Engineer: The target is a nucleotidyltransferase family protein from Sulfurimonas sp.: MKNRKYGSTKNLSLAELKNKIDSLSYIKTAFLFGSRASGETHAKSDYDFAFEMEKLPEEHWGMQAKAWMDVCDVLGVKEYDVDIIDLSSADSYLKRAIAQNYILLKGDKSDISQLLG

The starting design is a 75-residue minibinder: SIIFNTTREVLLDMVARFERGELIDLPNETILNMITDDWIRRLRELGITVTDEMIAIFRELATPYIAVLKKRMAQ

This is the structural model for those sequences.
């Protein structure tokens, strides 16, 4: 058995996802959405995350890229299998789509309507 | 965004090359310059003006990631 952090067959439990995302202190709120939130998970299902992040001096695309790289590293999941949405730049159609079916991984339930509004 | 999508494409190509064993023996700065040039080219092909500030941000992000990938391949 390969002992690689980046195996494509790695399925993390909800508890593991919460623990790993919590280690990234600049992520304030995290949603899992898409097929893994809906229960339609299969061997090639992507991890679709949407984040509210602490403001840093970097541009939006820079923070999004940082989060993507860090998530792949801490989860041990292939870069091809992870997509990151930055909620600060997401349009209303995308926010509404996420709001239809998500799992809150990090953050306060009281903030959800404002973030996904 | 177009810029994030382009950044993702460049970095995914780099990951694939590392996984094929192609980049591990090159100096980090050489790899960084290669992917920076590729990133600039792709953005210009999309009609995006690439500023010195944008280049500095990309290089700052990519520098530690090259080290992460080399560490991953050394496992």
């Amino acid at each position: 058995m390969k002992n690689r952090k980046y195996g494509s067959t790695k399925n993390l439990s909800l508890a593991e996802l919460k623990n790993k995302i919590d280690s990234l202190s600049y992520i304030k709120t995290a949603f899992l959405f898409g097929s893994r939130a809906s229960g339609e998970t299969h061997a090639k299902s992507d991890y679709d995350f949407a984040f509210e992040m602490e403001k840093l001096p970097e541009e939006h695309w820079g923070m999004q890229a940082k989060a993507w790289m860090d998530v792949c590293d801490v989860l041990g999941v292939k870069e091809y299998d992870v997509d990151i949405i930055d909620l600060s730049s997401a349009d209303s159609y995308l926010k509404r789509a996420i709001a239809q079916n998500y799992i809150l991984l990090k953050g306060d339930k009281s903030d959800i309507s404002q973030l996904l509004g | 965004s177009i810029i994030f999508n382009t950044t993702r494409e460049v970095l995914l190509d780099m990951v694939a090359r590392f996984e094929r064993g192609e980049l591990i023996d090159l100096p980090n700065e050489t790899i960084l310059n290669m992917i920076t040039d590729d990133w600039i080219r792709r953005l210009r092909e999309l009609g995006i003006t690439v500023t010195d500030e944008m280049i500095a941000i990309f290089r700052e992000l990519a520098t530690p990631y090259i080290a992460v990938l080399k560490k991953r391949m050394a496992q």

Where do they meet?

Analyst: At a mostly helical patch of the target. Binder helix 1 lies against target W61, Q64, A65, W68, M69, E79 and Y80 and reaches the strand residue V82. Helix 2 rests W39 on target W61, and helix 3 runs across target E59, W61, A65, M69 and E79. All structures and outcomes here are computed predictions, with no experimental check.

Engineer: With the starting design as the current lead, does M to L at position 54 gain or lose affinity?

Analyst: It loses predicted affinity. Binder M54, in helix 3, only grazes target E59 and W61, whereas leucine settles against W61. That closer contact doesn't explain the loss. A replacement is carried forward only if it improves on the current lead, so methionine stays.

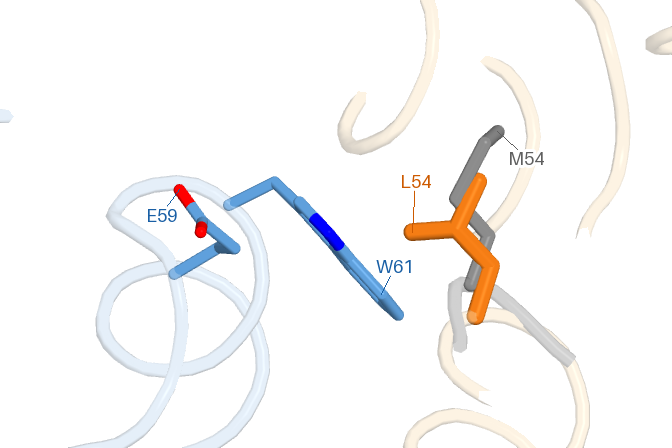
M to L at binder position 54, with the old side chain in gray, the new one in orange, and target E59 and W61 in blue. These views use one predicted model apiece and draw its polar contacts as dashes; a bond that most other predictions lack is treated as absent in the text.

Engineer: Does L to Q at position 61 retain, exceed or fall short of the current lead's binding?

Analyst: It is predicted to fall short. Binder L61, in helix 3, sits against target A65 and M69, both nonpolar. Glutamine leaves them for target K66, which suggests that its polar amide is a poor substitute on that hydrophobic surface.

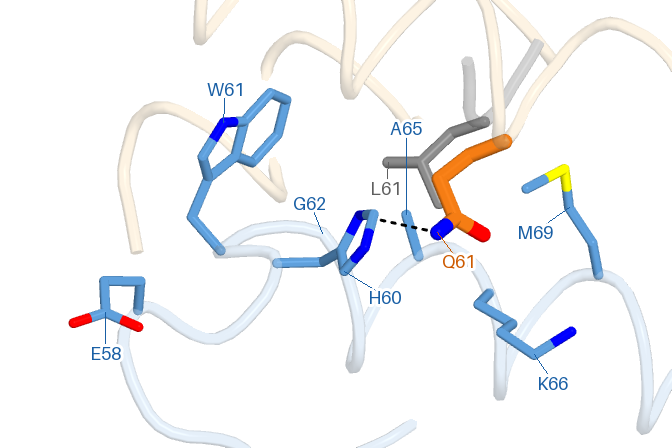
L to Q at binder position 61, with target residues including A65, K66 and M69.

Engineer: Is L to S at position 61 likely to hurt the interaction?

Analyst: Yes, it is expected to hurt. Serine makes only glancing contact with target G62 and M69. It is probably too small and polar to cover target A65 and M69 as leucine does.

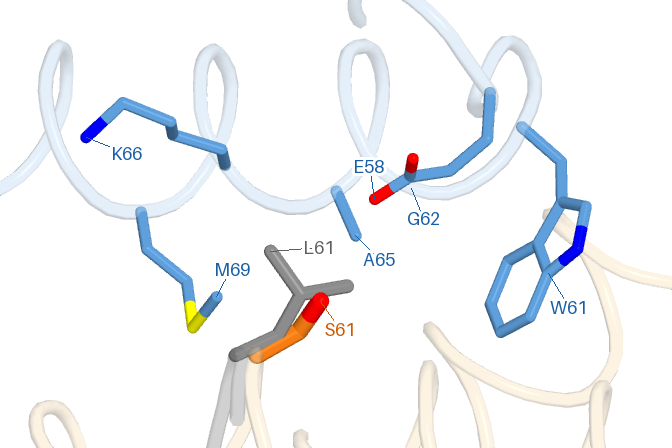
L to S at binder position 61, with target residues including G62, A65 and M69.

Engineer: Does F to L at position 58 gain or lose affinity?

Analyst: Neither, by the prediction, so phenylalanine stays. Both side chains only brush target W61 from helix 3, so the aromatic ring seems to add little to the interface.

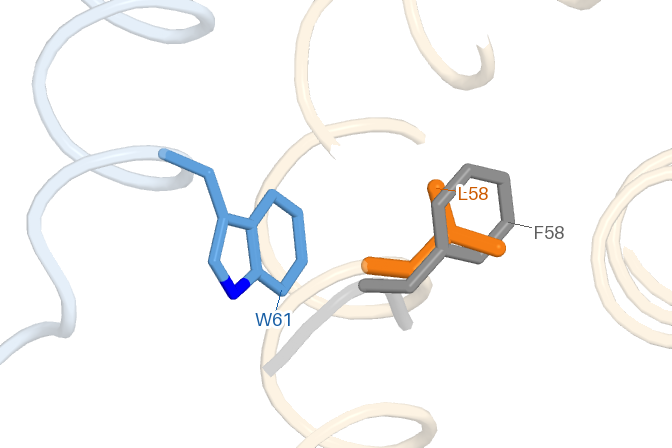
F to L at binder position 58, shown with target W61.

Engineer: How does L to Y at position 61 compare with the current lead?

Analyst: Its modelled binding falls short. Tyrosine lies against target G62 and K66 instead of A65 and M69. The large ring with its hydroxyl may not fit where leucine sits, and the new contacts apparently don't compensate.

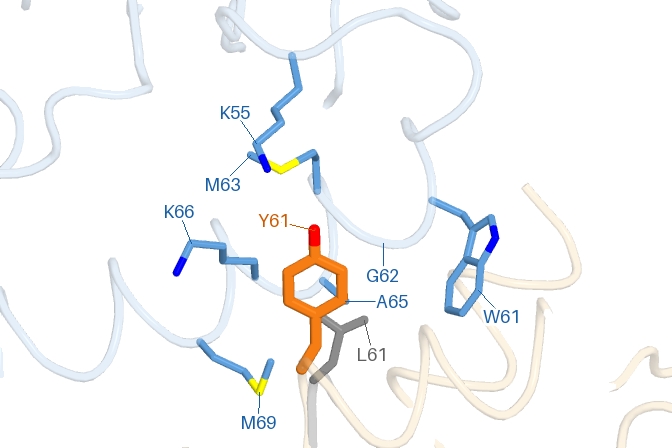
L to Y at binder position 61, with target residues including G62, A65, K66 and M69.

Engineer: Would I to V at position 3 hurt the interaction?

Analyst: No, predicted binding stays about the same, and isoleucine is kept. Both branched, nonpolar side chains reach target W61 from helix 1, so isoleucine's extra carbon looks dispensable.

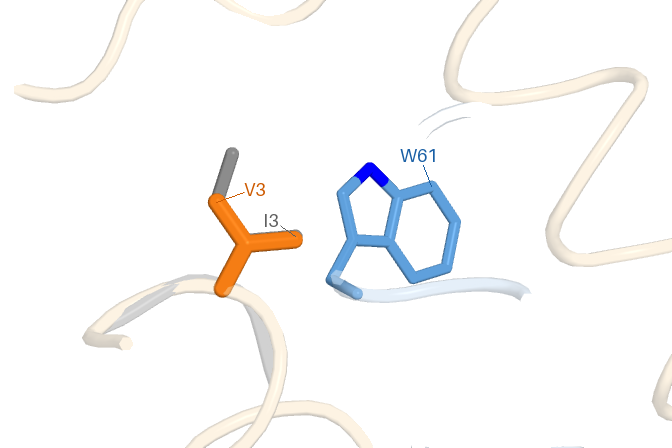
I to V at binder position 3, shown with target W61.

Engineer: Does the mutant with E to L at position 19 gain or lose affinity?

Analyst: It loses computed affinity. Binder E19, in helix 1, has no consistent partner on the target in the current lead. Leucine finds target Y6, but binder V15 loses its contact with target E79. That trade, or the removal of the negative charge, may account for the loss.

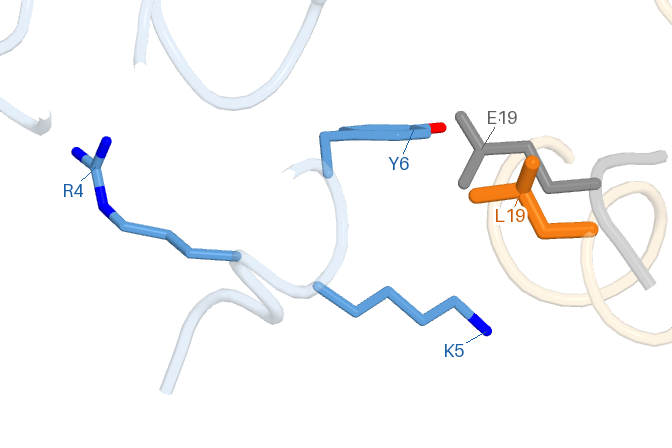
E to L at binder position 19, with target R4, K5 and Y6.

Engineer: Does E to K at position 19 retain, exceed or fall short of the current lead's binding?

Analyst: It falls far short in the prediction. Lysine puts a positive charge near target K78, so repulsion is a plausible cause, and it would explain why this mutant fares worse than the neutral leucine. Binder M54 gains contact with target W61, without rescuing the design.

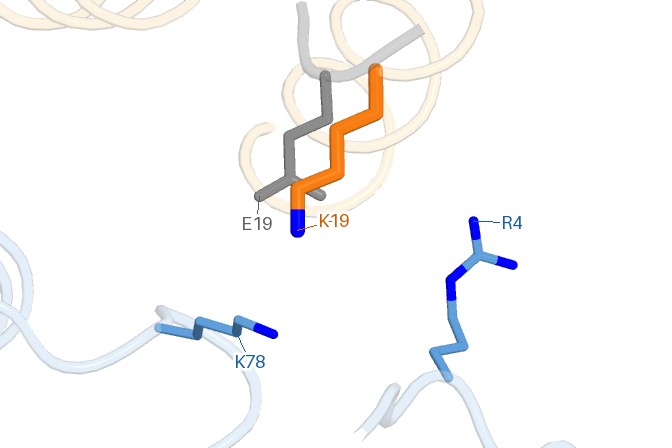
E to K at binder position 19, with target R4 and K78.

Engineer: Is R to H at position 8 likely to hurt?

Analyst: No, the modelled interaction is about as strong, and arginine stays. Binder R8, in helix 1, lies against target W68 and donates a hydrogen bond to the backbone of target V82. Histidine keeps only the W68 contact, which suggests the hydrogen bond is not essential.

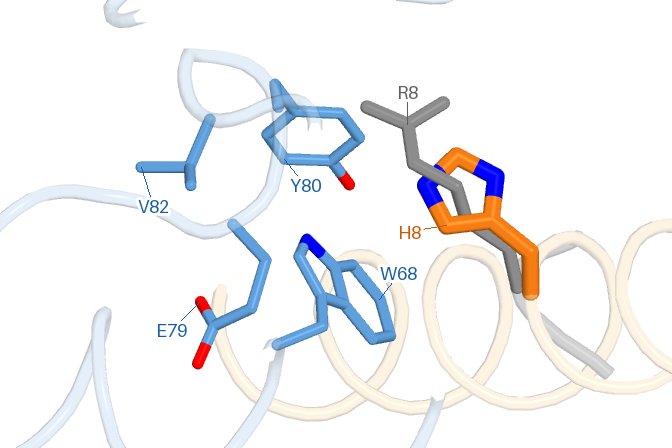
R to H at binder position 8, with target W68, E79, Y80 and V82.

Engineer: Does L to K at position 61 gain or lose affinity?

Analyst: It loses a great deal of predicted affinity. Leucine's contacts with target A65 and M69 give way to faint ones with G62, K66 and M69. Lysine probably pays both for the lost hydrophobic packing and for bringing a charge to a nonpolar spot.

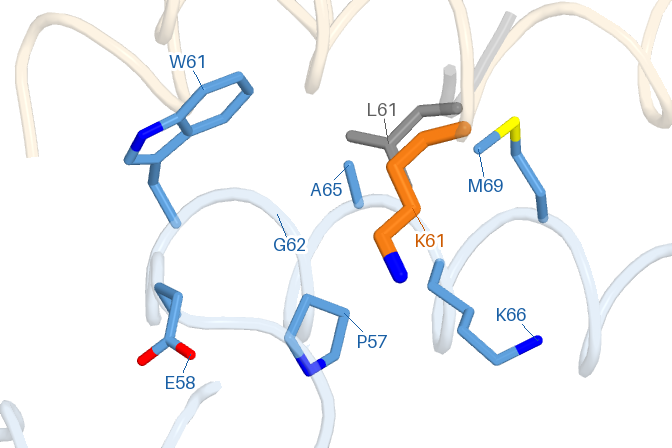
L to K at binder position 61, with target residues including G62, A65, K66 and M69.

Engineer: Where does R to D at position 8 stand against the current lead?

Analyst: Its computed binding falls far short. The mutant cannot be placed reliably on the target, so its contacts are unknown. Arginine and histidine both cover target W68, and a short, negative aspartate may be unable to do so.

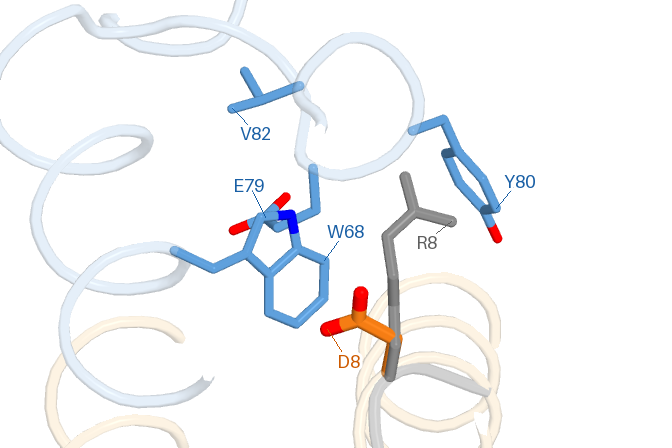
R to D at binder position 8, with the mutant overlaid on the earlier design's pose beside target W68, E79, Y80 and V82.

Engineer: Is R to Y at position 72 likely to hurt the interaction?

Analyst: Yes, it is predicted to hurt badly. Binder R72, in helix 3, forms a salt bridge with target E79. Tyrosine is uncharged and leans on target Y6 instead, while binder I57 loses touch with target E59. The missing charge pair is the likeliest cause.

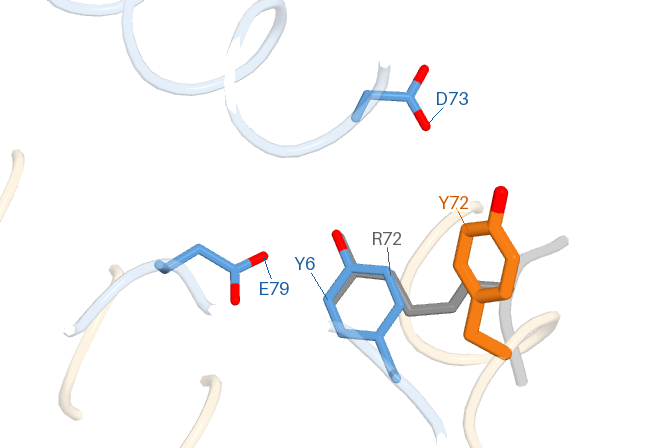
R to Y at binder position 72, with target Y6, D73 and E79.

Engineer: Does F to W at position 4 gain or lose affinity?

Analyst: Neither gain nor loss is predicted, so phenylalanine remains. Binder F4, in helix 1, rests on target Q64 and A65. Tryptophan keeps both and extends to target W68. There seems to be room for the larger ring, but no clear reward.

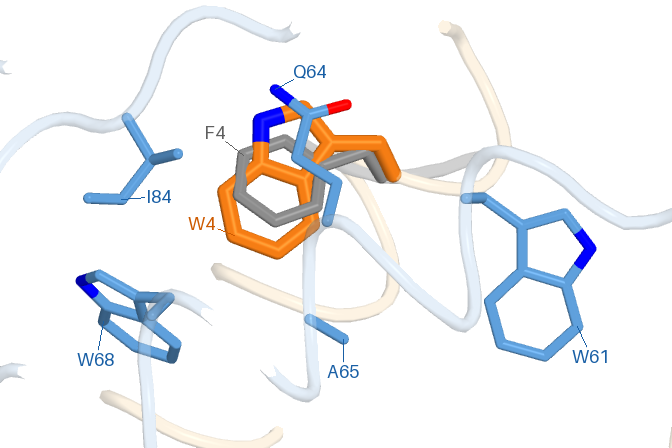
F to W at binder position 4, with target residues including Q64, A65 and W68.

Engineer: Does I to W at position 57 retain, exceed or fall short of the current lead's binding?

Analyst: It is expected to fall far short. Binder I57, in helix 3, fits against target E59 and W61. Tryptophan meets target W61, G62 and A65, and the binder shifts on the target. Binder M54 gains contact with target W61, but binder V15 leaves target E79, and binder R72 comes near the like charge of target K78. The bulky ring probably forces this less favorable arrangement.

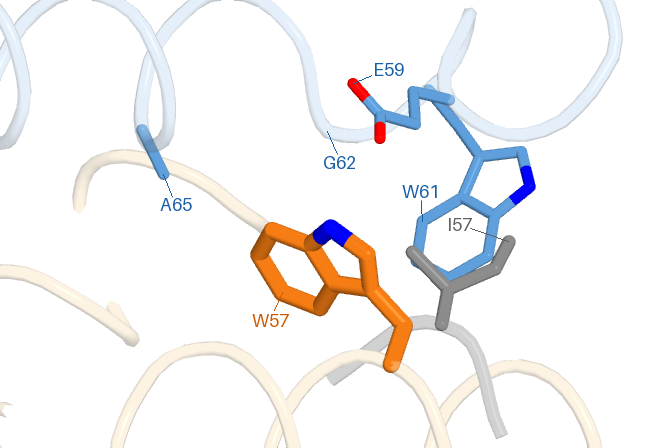
I to W at binder position 57, with target E59, W61, G62 and A65.

Engineer: Is L to V at position 61 likely to hurt?

Analyst: No, it is predicted to help, and this mutant becomes the current lead. Valine keeps leucine's contacts with target A65 and M69 and adds G62. A compact, nonpolar side chain seems to nestle best against this stretch of target helix, consistent with the losses for polar glutamine and serine, charged lysine and bulky tyrosine.

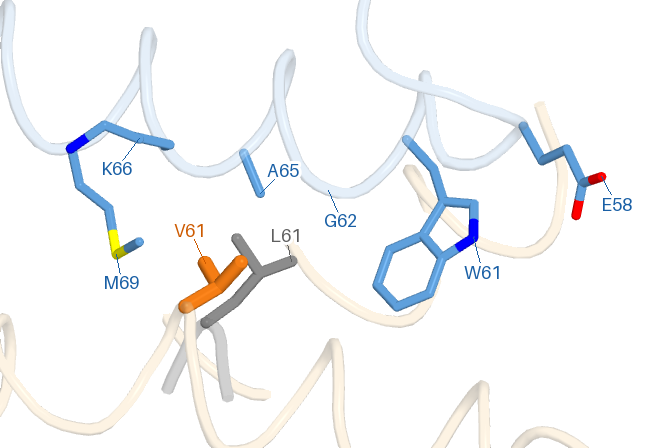
L to V at binder position 61, with target residues including G62, A65 and M69.

Engineer: With binder V61 in place, does Y to R at position 65 gain or lose affinity?

Analyst: It gains predicted affinity and becomes the current lead. Binder Y65, in helix 3, contacts target M69 and E79 and hydrogen bonds to E79. Arginine still lies along both, hydrogen bonds to the M69 backbone, and forms salt bridges with target D73 and E79. Matching that acidic patch with a positive charge probably drives the gain.

Other contacts change too. Binder F4 reaches target W68, binder R8 meets target D83, and binder E19 hydrogen bonds to target Y80. Meanwhile, binder L11 leaves target M69 and binder V61 leaves target G62.

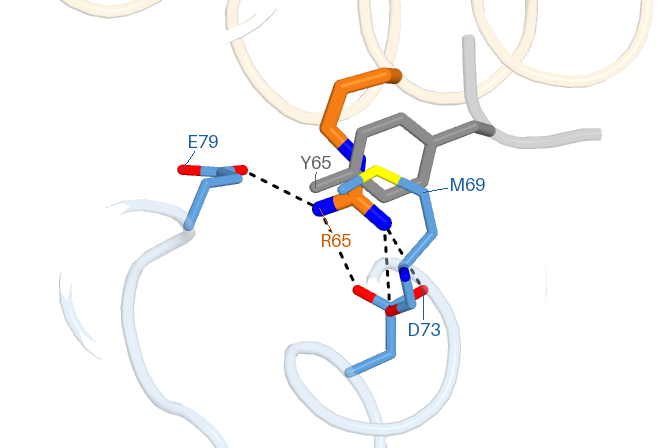
Y to R at binder position 65, with target M69, D73 and E79.

Engineer: Which design is best overall?

Analyst: The one carrying L to V at position 61 and Y to R at position 65. Its predicted binding is far better than the starting design's, and its interface is modelled with confidence. Its sequence is: SIIFNTTREVLLDMVARFERGELIDLPNETILNMITDDWIRRLRELGITVTDEMIAIFREVATPRIAVLKKRMAQ

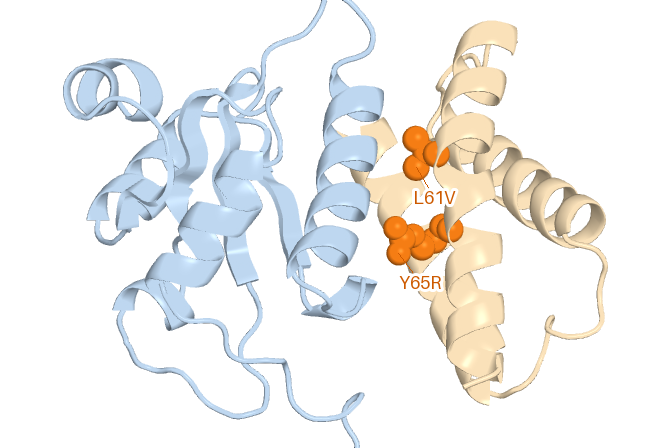
The whole final complex, with the target in pale blue, the binder in pale orange, and the replaced side chains, binder V61 and R65, as orange spheres.

Engineer: What does this target want from a binder?

Analyst: The predictions favor hydrophobic cover for its aromatic residues, bordered by complementary charges. In the final model, binder I3, W39, M54 and I57 gather around target W61. Binder F4, R8, L11 and L12 cover target W68, while binder L12 and V15 lie against target E79 and Y80. Binder position 61 does best with a compact, nonpolar valine against target A65.

Among the charges, the predictions favor arginine at binder position 65, pairing with target D73 and E79, and at 72, pairing with E79. They also favor glutamate at binder position 19, which forms a salt bridge with target K78 in the final model. Binder R8 ends up paired with target D83, although histidine is tolerated there in the starting design, as are valine at 3, tryptophan at 4 and leucine at 58.

On the binder, the predictions argue against polar, charged or bulky residues at 61, tryptophan at 57, aspartate at 8, lysine or leucine at 19, leucine at 54, and trading the salt bridge at 72 for an aromatic contact.